Biochemist: How does a minibinder grip a site that combines a strand's exposed backbone, greasy side chains and scattered charges? The target is a universal stress protein from Halobacteria.

Target: MERVLSVIEYNDRSKEMVREAGEIAAAIGAELVVLHVTSEEEFHDNQEQLNDSLASDTTMYSVEKAQEGAKQYAHDQSIELLGDLNVDVTPAGALGERRDEILSVANDHGCDFIFITGQKRSPTGKAIFGDDAQSIILNFDGSVVVRTK

Starting binder: GEGSVKIKRRKIEGKSVVMITLTRSDEDDEDEPESIRIVSTTPDYEPLPKLLKAIMKKLGFDDAEEVEKALEKLKAAAAELN

Structural biologist: The binder pairs its third strand with the target's Val144 to Thr148 and lays its helix across target Ile24, Phe113 and Phe115. All structures and binding effects here are computed, not measured.

Biochemist: What does the first trial, L48R+K50W in the helix, do?

Structural biologist: It gives a predicted loss. Arg48, replacing a peripheral leucine, forms a salt bridge with target Glu2, but Trp50 gives up lysine's bridge to that residue. Binder Ser40 also loses target Ser143. The start remains the running best.

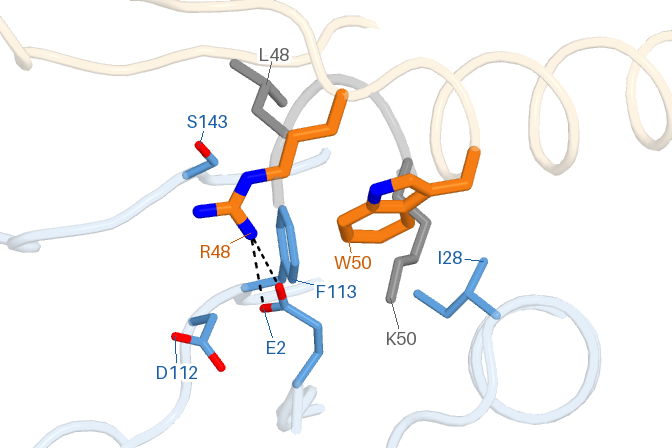
L48R+K50W near target Glu2, Ile28 and Phe113, with old side chains gray, new ones orange and target residues blue. Only one of the repeated predictions is pictured each time, with dashes for its possible hydrogen bonds; the text counts only contacts that most of the models share.

Biochemist: And T23Y+P33W, in the second strand and a loop?

Structural biologist: The pair is predicted to be neutral, and ties are not kept. Neither original residue steadily touches the target; Tyr23 doesn't either, and Trp33 only grazes target Lys149.

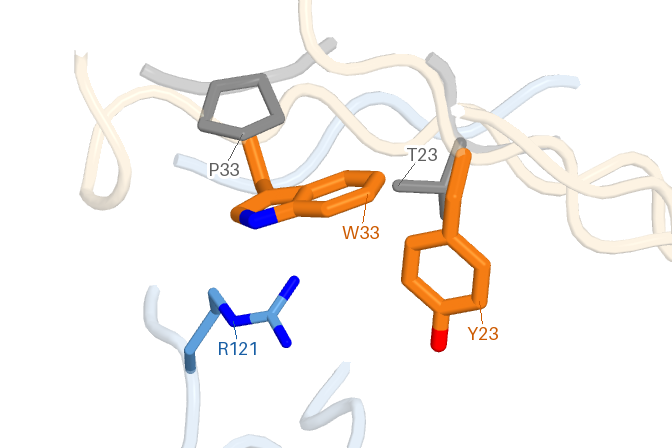
T23Y+P33W, with target Arg121.

Biochemist: What about E32F+I55P?

Structural biologist: A large predicted loss. Phe32, in a loop, gains a backbone hydrogen bond to target Lys149, but Pro55 loses isoleucine's contact with target Val145. Proline lacks an amide hydrogen and may distort the helix.

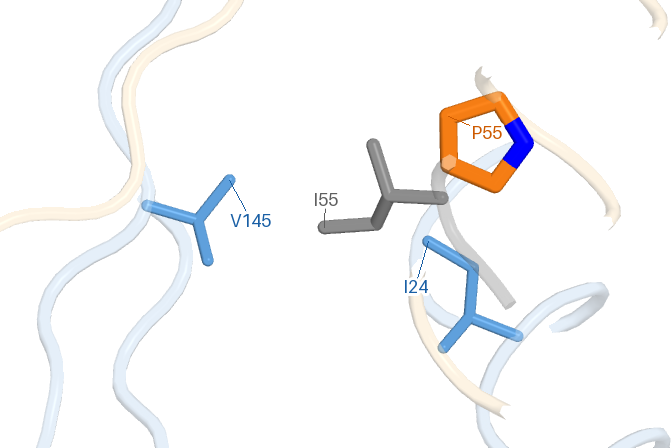
I55P, with target Ile24 and Val145.

Biochemist: How does K15M+I38W, in the second and third strands, fare?

Structural biologist: It is predicted to weaken binding greatly. Met15 loses lysine's hydrogen bond to the backbone of target Leu138. Trp38 keeps isoleucine's contact with target Val145 and adds Ser143, but binder Tyr45 leaves target Asp112, perhaps displaced by the bulk.

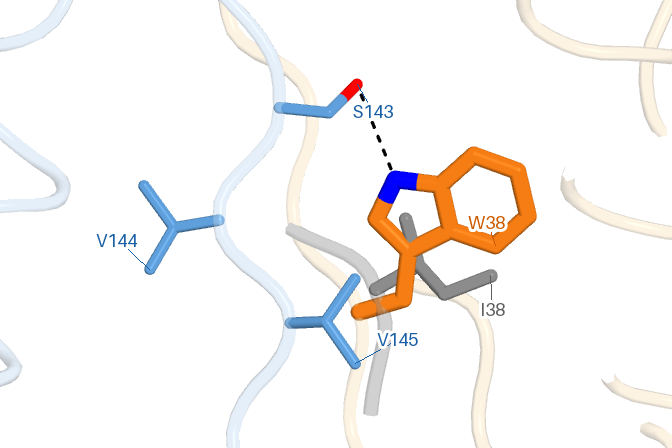
I38W, with target Ser143 to Val145.

Biochemist: What follows from E34D+L48S?

Structural biologist: No predicted change. On the third strand, Asp34 preserves the salt bridge to target Arg147 and no longer crowds the like-charged Glu20. Ser48 drops only marginal contacts.

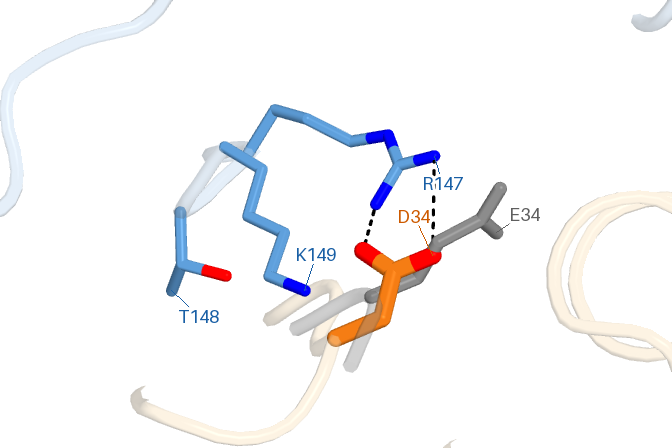
E34D, with target Arg147 to Lys149.

Biochemist: And the strand neighbors I38G+V39W?

Structural biologist: They are predicted to be strongly deleterious. Trp39 keeps valine's contacts and adds target Val146, but Gly38 has no side chain to cover Val145. Binder Ala54 and Ile55 lose target Ile24, suggesting that the helix depends on the strand's packing.

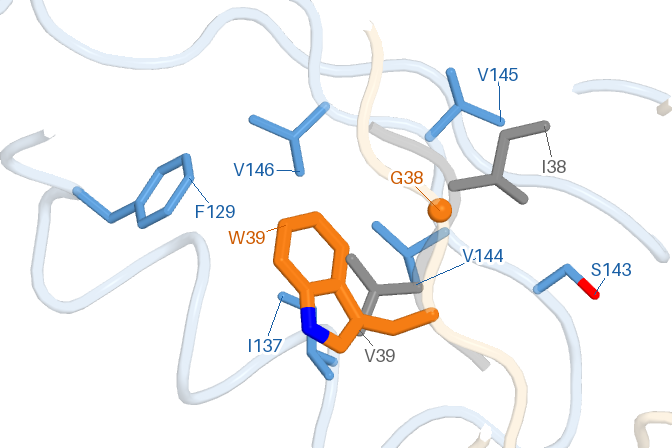
I38G+V39W, with target Phe129, Ile137 and Val145.

Biochemist: What does I38Y+A54Q bring?

Structural biologist: A large predicted loss, with a shifted pose. Tyr38 leaves target Val145 and takes over binder Arg37's backbone pairing with Val146, as though the strand slips register. In the helix, Gln54 extends from target Ile24 to Ala27 and Ile28.

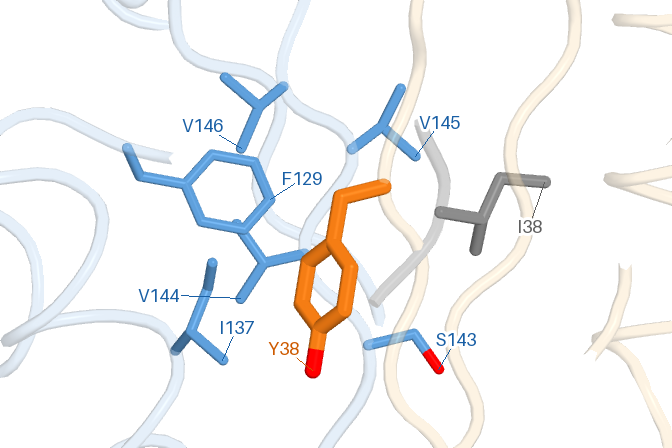
I38Y, with target Phe129, Val145 and Val146.

Biochemist: How about S40A+L48F?

Structural biologist: This is predicted to weaken binding. Ala40, on the third strand, lacks the hydroxyl that bonded to target Gly142 and Ser143. Phe48 now leans on Ser143, while binder Pro47 loses target Phe113. Either mutation could be responsible.

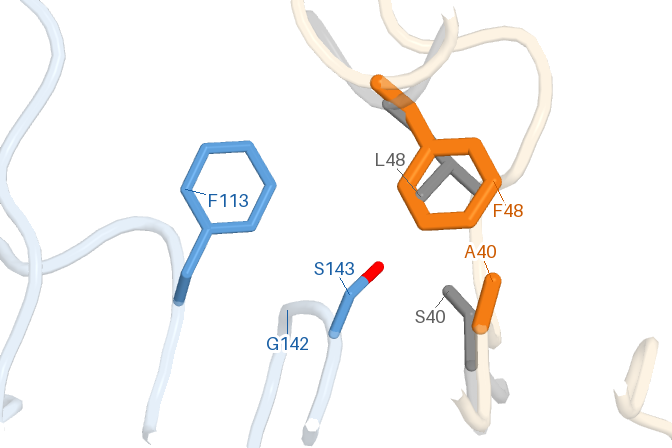
S40A+L48F, with target Phe113, Gly142 and Ser143.

Biochemist: And I12L+R37L, in the first and third strands?

Structural biologist: The predicted effect is neutral. Leu12 sits more loosely than isoleucine against target Phe129 and Leu138. Leu37 retains arginine's contact with Phe129 and backbone pairing with Val146, so charge seems unnecessary there.

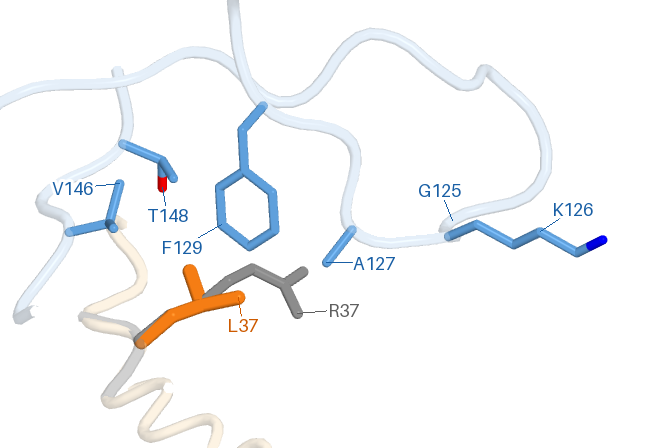
R37L, with target Phe129, Val146 and Thr148.

Biochemist: What of K15F+I36V?

Structural biologist: Predicted binding holds level. Phe15 loses the hydrogen bond but still covers target Leu138, and Val36, on the third strand, rests against target Arg147 as isoleucine does.

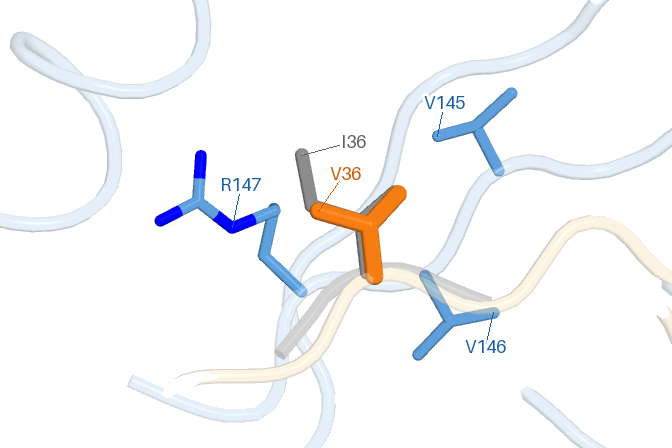
I36V, with target Val145 to Arg147.

Biochemist: What happens with R37Q+K50N?

Structural biologist: It is predicted to be neutral. Gln37 keeps the backbone pairing and target Phe129. Asn50 loses the bridge to target Glu2 and most contact with Ile28, so that bridge looks dispensable.

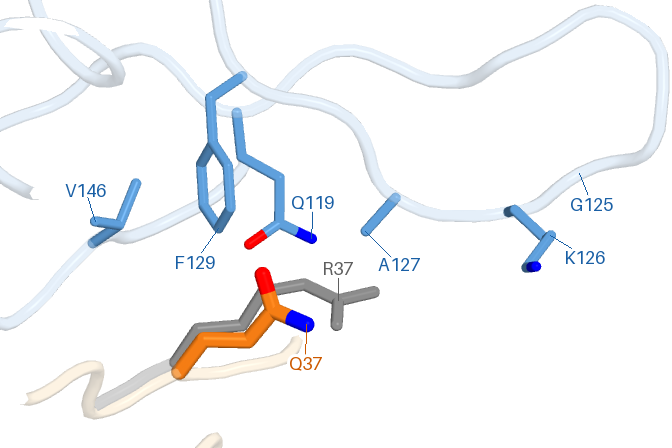
R37Q, with target Ala127, Phe129 and Val146.

Biochemist: And I38F+L51M?

Structural biologist: The pair is predicted to be severely deleterious. Phe38 reaches beyond target Val145 to Phe113 and Ser143, while Met51, in the helix, adds Ile24 and Ile28 to leucine's contacts with Phe113 and Phe115. Yet binder Ala54 and Ile55 lose Ile24, which suggests overcrowding.

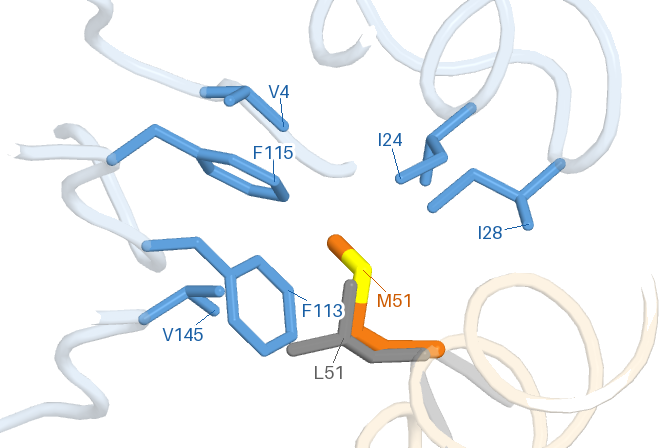
L51M, with target Ile24, Ile28, Phe113 and Phe115.

Biochemist: Where does E13F+P47M land?

Structural biologist: It brings no predicted gain or loss. Phe13, in a loop, trades a hydrogen bond to target Gln134 for packing. In the helix, Met47 meets target Glu2 and Phe113, just as proline does.

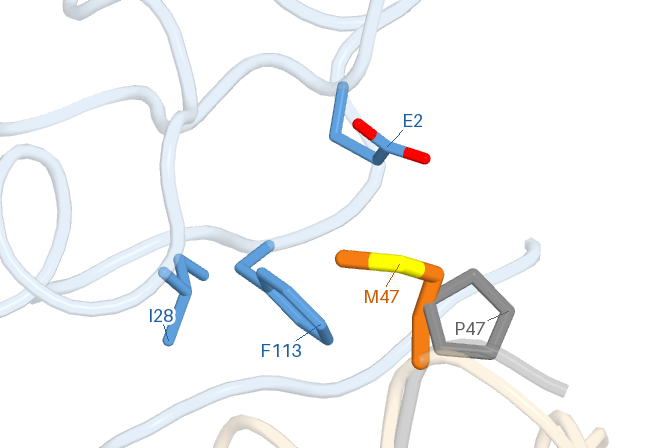
P47M, with target Glu2 and Phe113.

Biochemist: What about R37K+T42N?

Structural biologist: Predicted binding is about the same. Lys37 maintains the backbone pairing and target Phe129, exchanging Ala127 for Ile128. Loop residue 42 only brushes target Asp141 in either form.

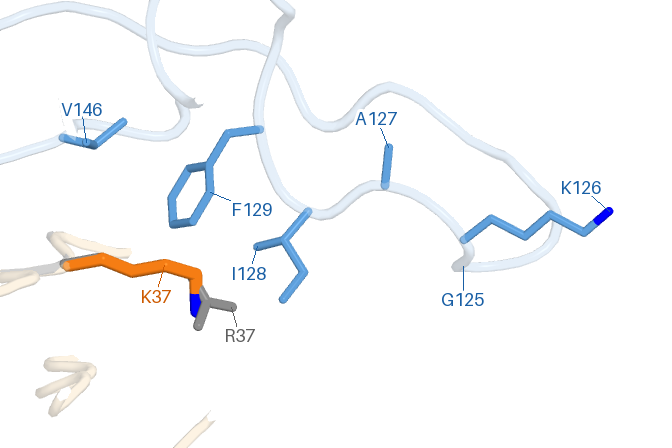
R37K, with target Ala127 to Phe129.

Biochemist: And S35T+P47K?

Structural biologist: A predicted gain, and the new running best. Thr35 keeps serine's backbone pairing with target Thr148, and its branching suits a strand. Lys47 retains proline's contacts and adds a salt bridge to target Asp112, which loses its hydrogen bond to binder Tyr45. Binder Thr42 now bonds to target Asp141 and Gly142. The bridge is a plausible cause, though neither mutation is tested alone.

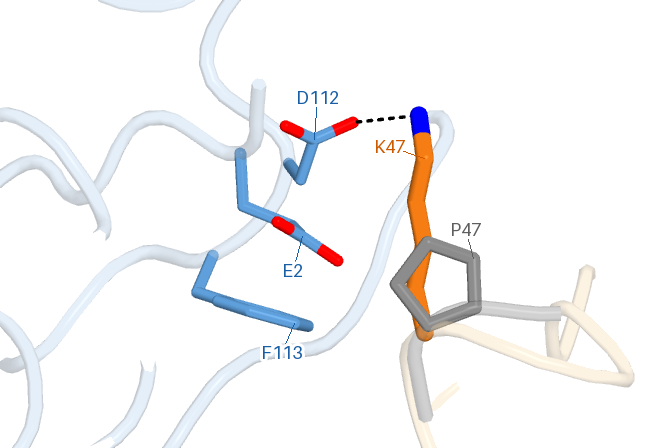
P47K, with target Glu2, Asp112 and Phe113.

Biochemist: On that background, what does E13G+E34L do?

Structural biologist: It is predicted to strengthen binding and becomes the running best. Gly13 gives up the hydrogen bond to target Gln134. Leu34 replaces the salt bridge to target Arg147 with packing against Arg147 and Lys149, whose long aliphatic stems may suit leucine. Glycine might also ease its loop, but the credit cannot be divided.

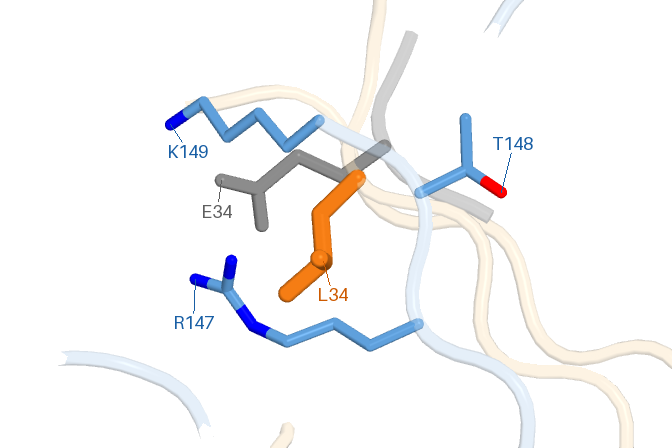
E34L, with target Arg147 to Lys149.

Biochemist: How does T41Y+K50F compare?

Structural biologist: It is predicted to be deleterious. Tyr41, in a loop, touches target Leu138 as threonine does. Phe50 loses lysine's bridge to target Glu2 and hydrogen bond to Ile28's backbone. Since asparagine is tolerated there on the earlier background, aromatic bulk may matter more than lost charge.

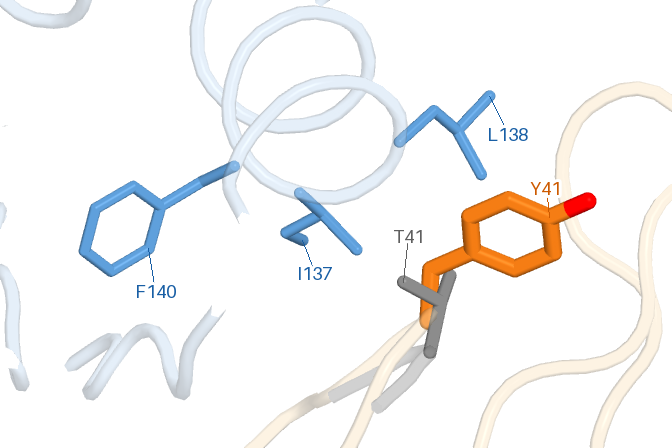
T41Y, with target Ile137, Leu138 and Phe140.

Biochemist: And K15M+I55M?

Structural biologist: A neutral prediction. Met15 keeps target Leu138 without the hydrogen bond, and Met55 holds target Ile24 while swapping Val145 for Phe115. That points toward Trp38 as the likelier culprit in K15M+I38W.

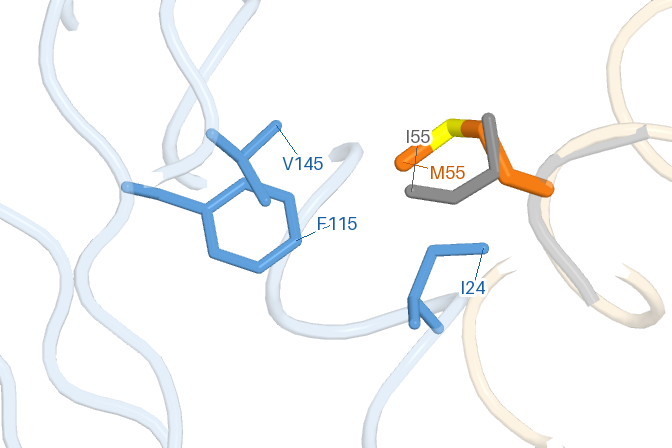
I55M, with target Ile24, Phe115 and Val145.

Biochemist: What does D29Y+I38N give?

Structural biologist: A large predicted loss. Tyr29, in a loop, drops only a faint contact with target Lys149. Asn38 bonds to target Ser143 but abandons Val145, as does binder Ile55. A polar amide probably suits this greasy spot poorly.

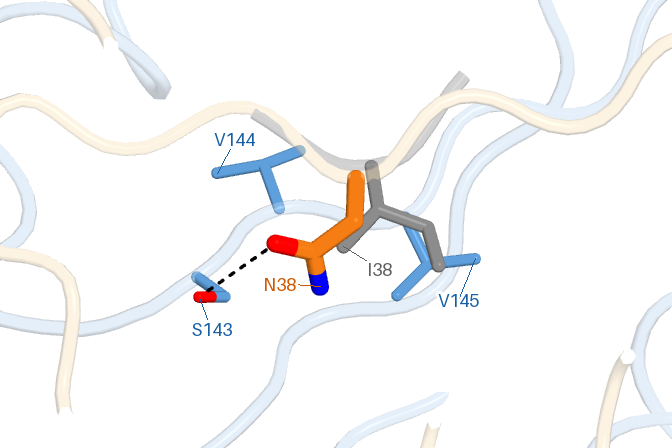
I38N, with target Ser143 to Val145.

Biochemist: Which design is best overall?

Structural biologist: The one carrying E13G+E34L+S35T+P47K, which has a confidently modelled interface and a predicted gain over the start.

Final binder: GEGSVKIKRRKIGGKSVVMITLTRSDEDDEDEPLTIRIVSTTPDYEKLPKLLKAIMKKLGFDDAEEVEKALEKLKAAAAELN

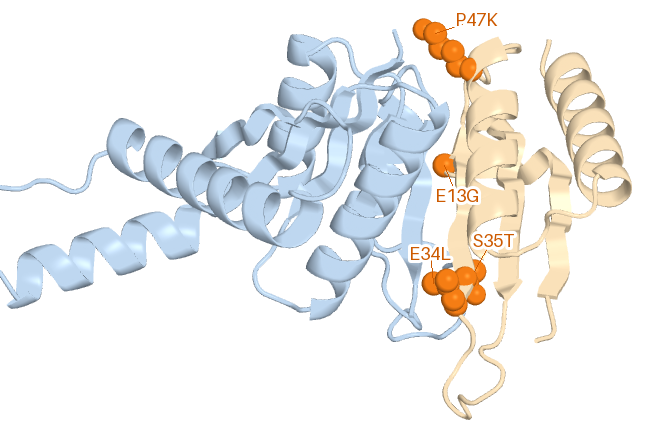
The final complex, with the target pale blue, the binder pale orange and side chains that differ from the start as orange spheres.

Biochemist: So what does this target want?

Structural biologist: The predictions favor a strand whose residues 35, 37 and 39 pair with target Thr148, Val146 and Val144, with isoleucine at 38 over Val145. Every replacement of Ile38, whether aromatic, polar or glycine, accompanies a large predicted loss, although each comes with another mutation.

Around that strand, they favor nonpolar contact from binder residues 12, 19 and 39 with target Phe129, and from Leu51, Ala54 and Ile55 with the patch formed by target Ile24, Phe113 and Phe115. At the edges, the best design places Lys47 by target Asp112 and Leu34 along target Arg147 and Lys149, and keeps the Ser40 hydroxyl. Binder positions 15 and 37 accept varied side chains. The predictions argue against proline at 55, aromatics at 50 and added bulk where strand and helix meet.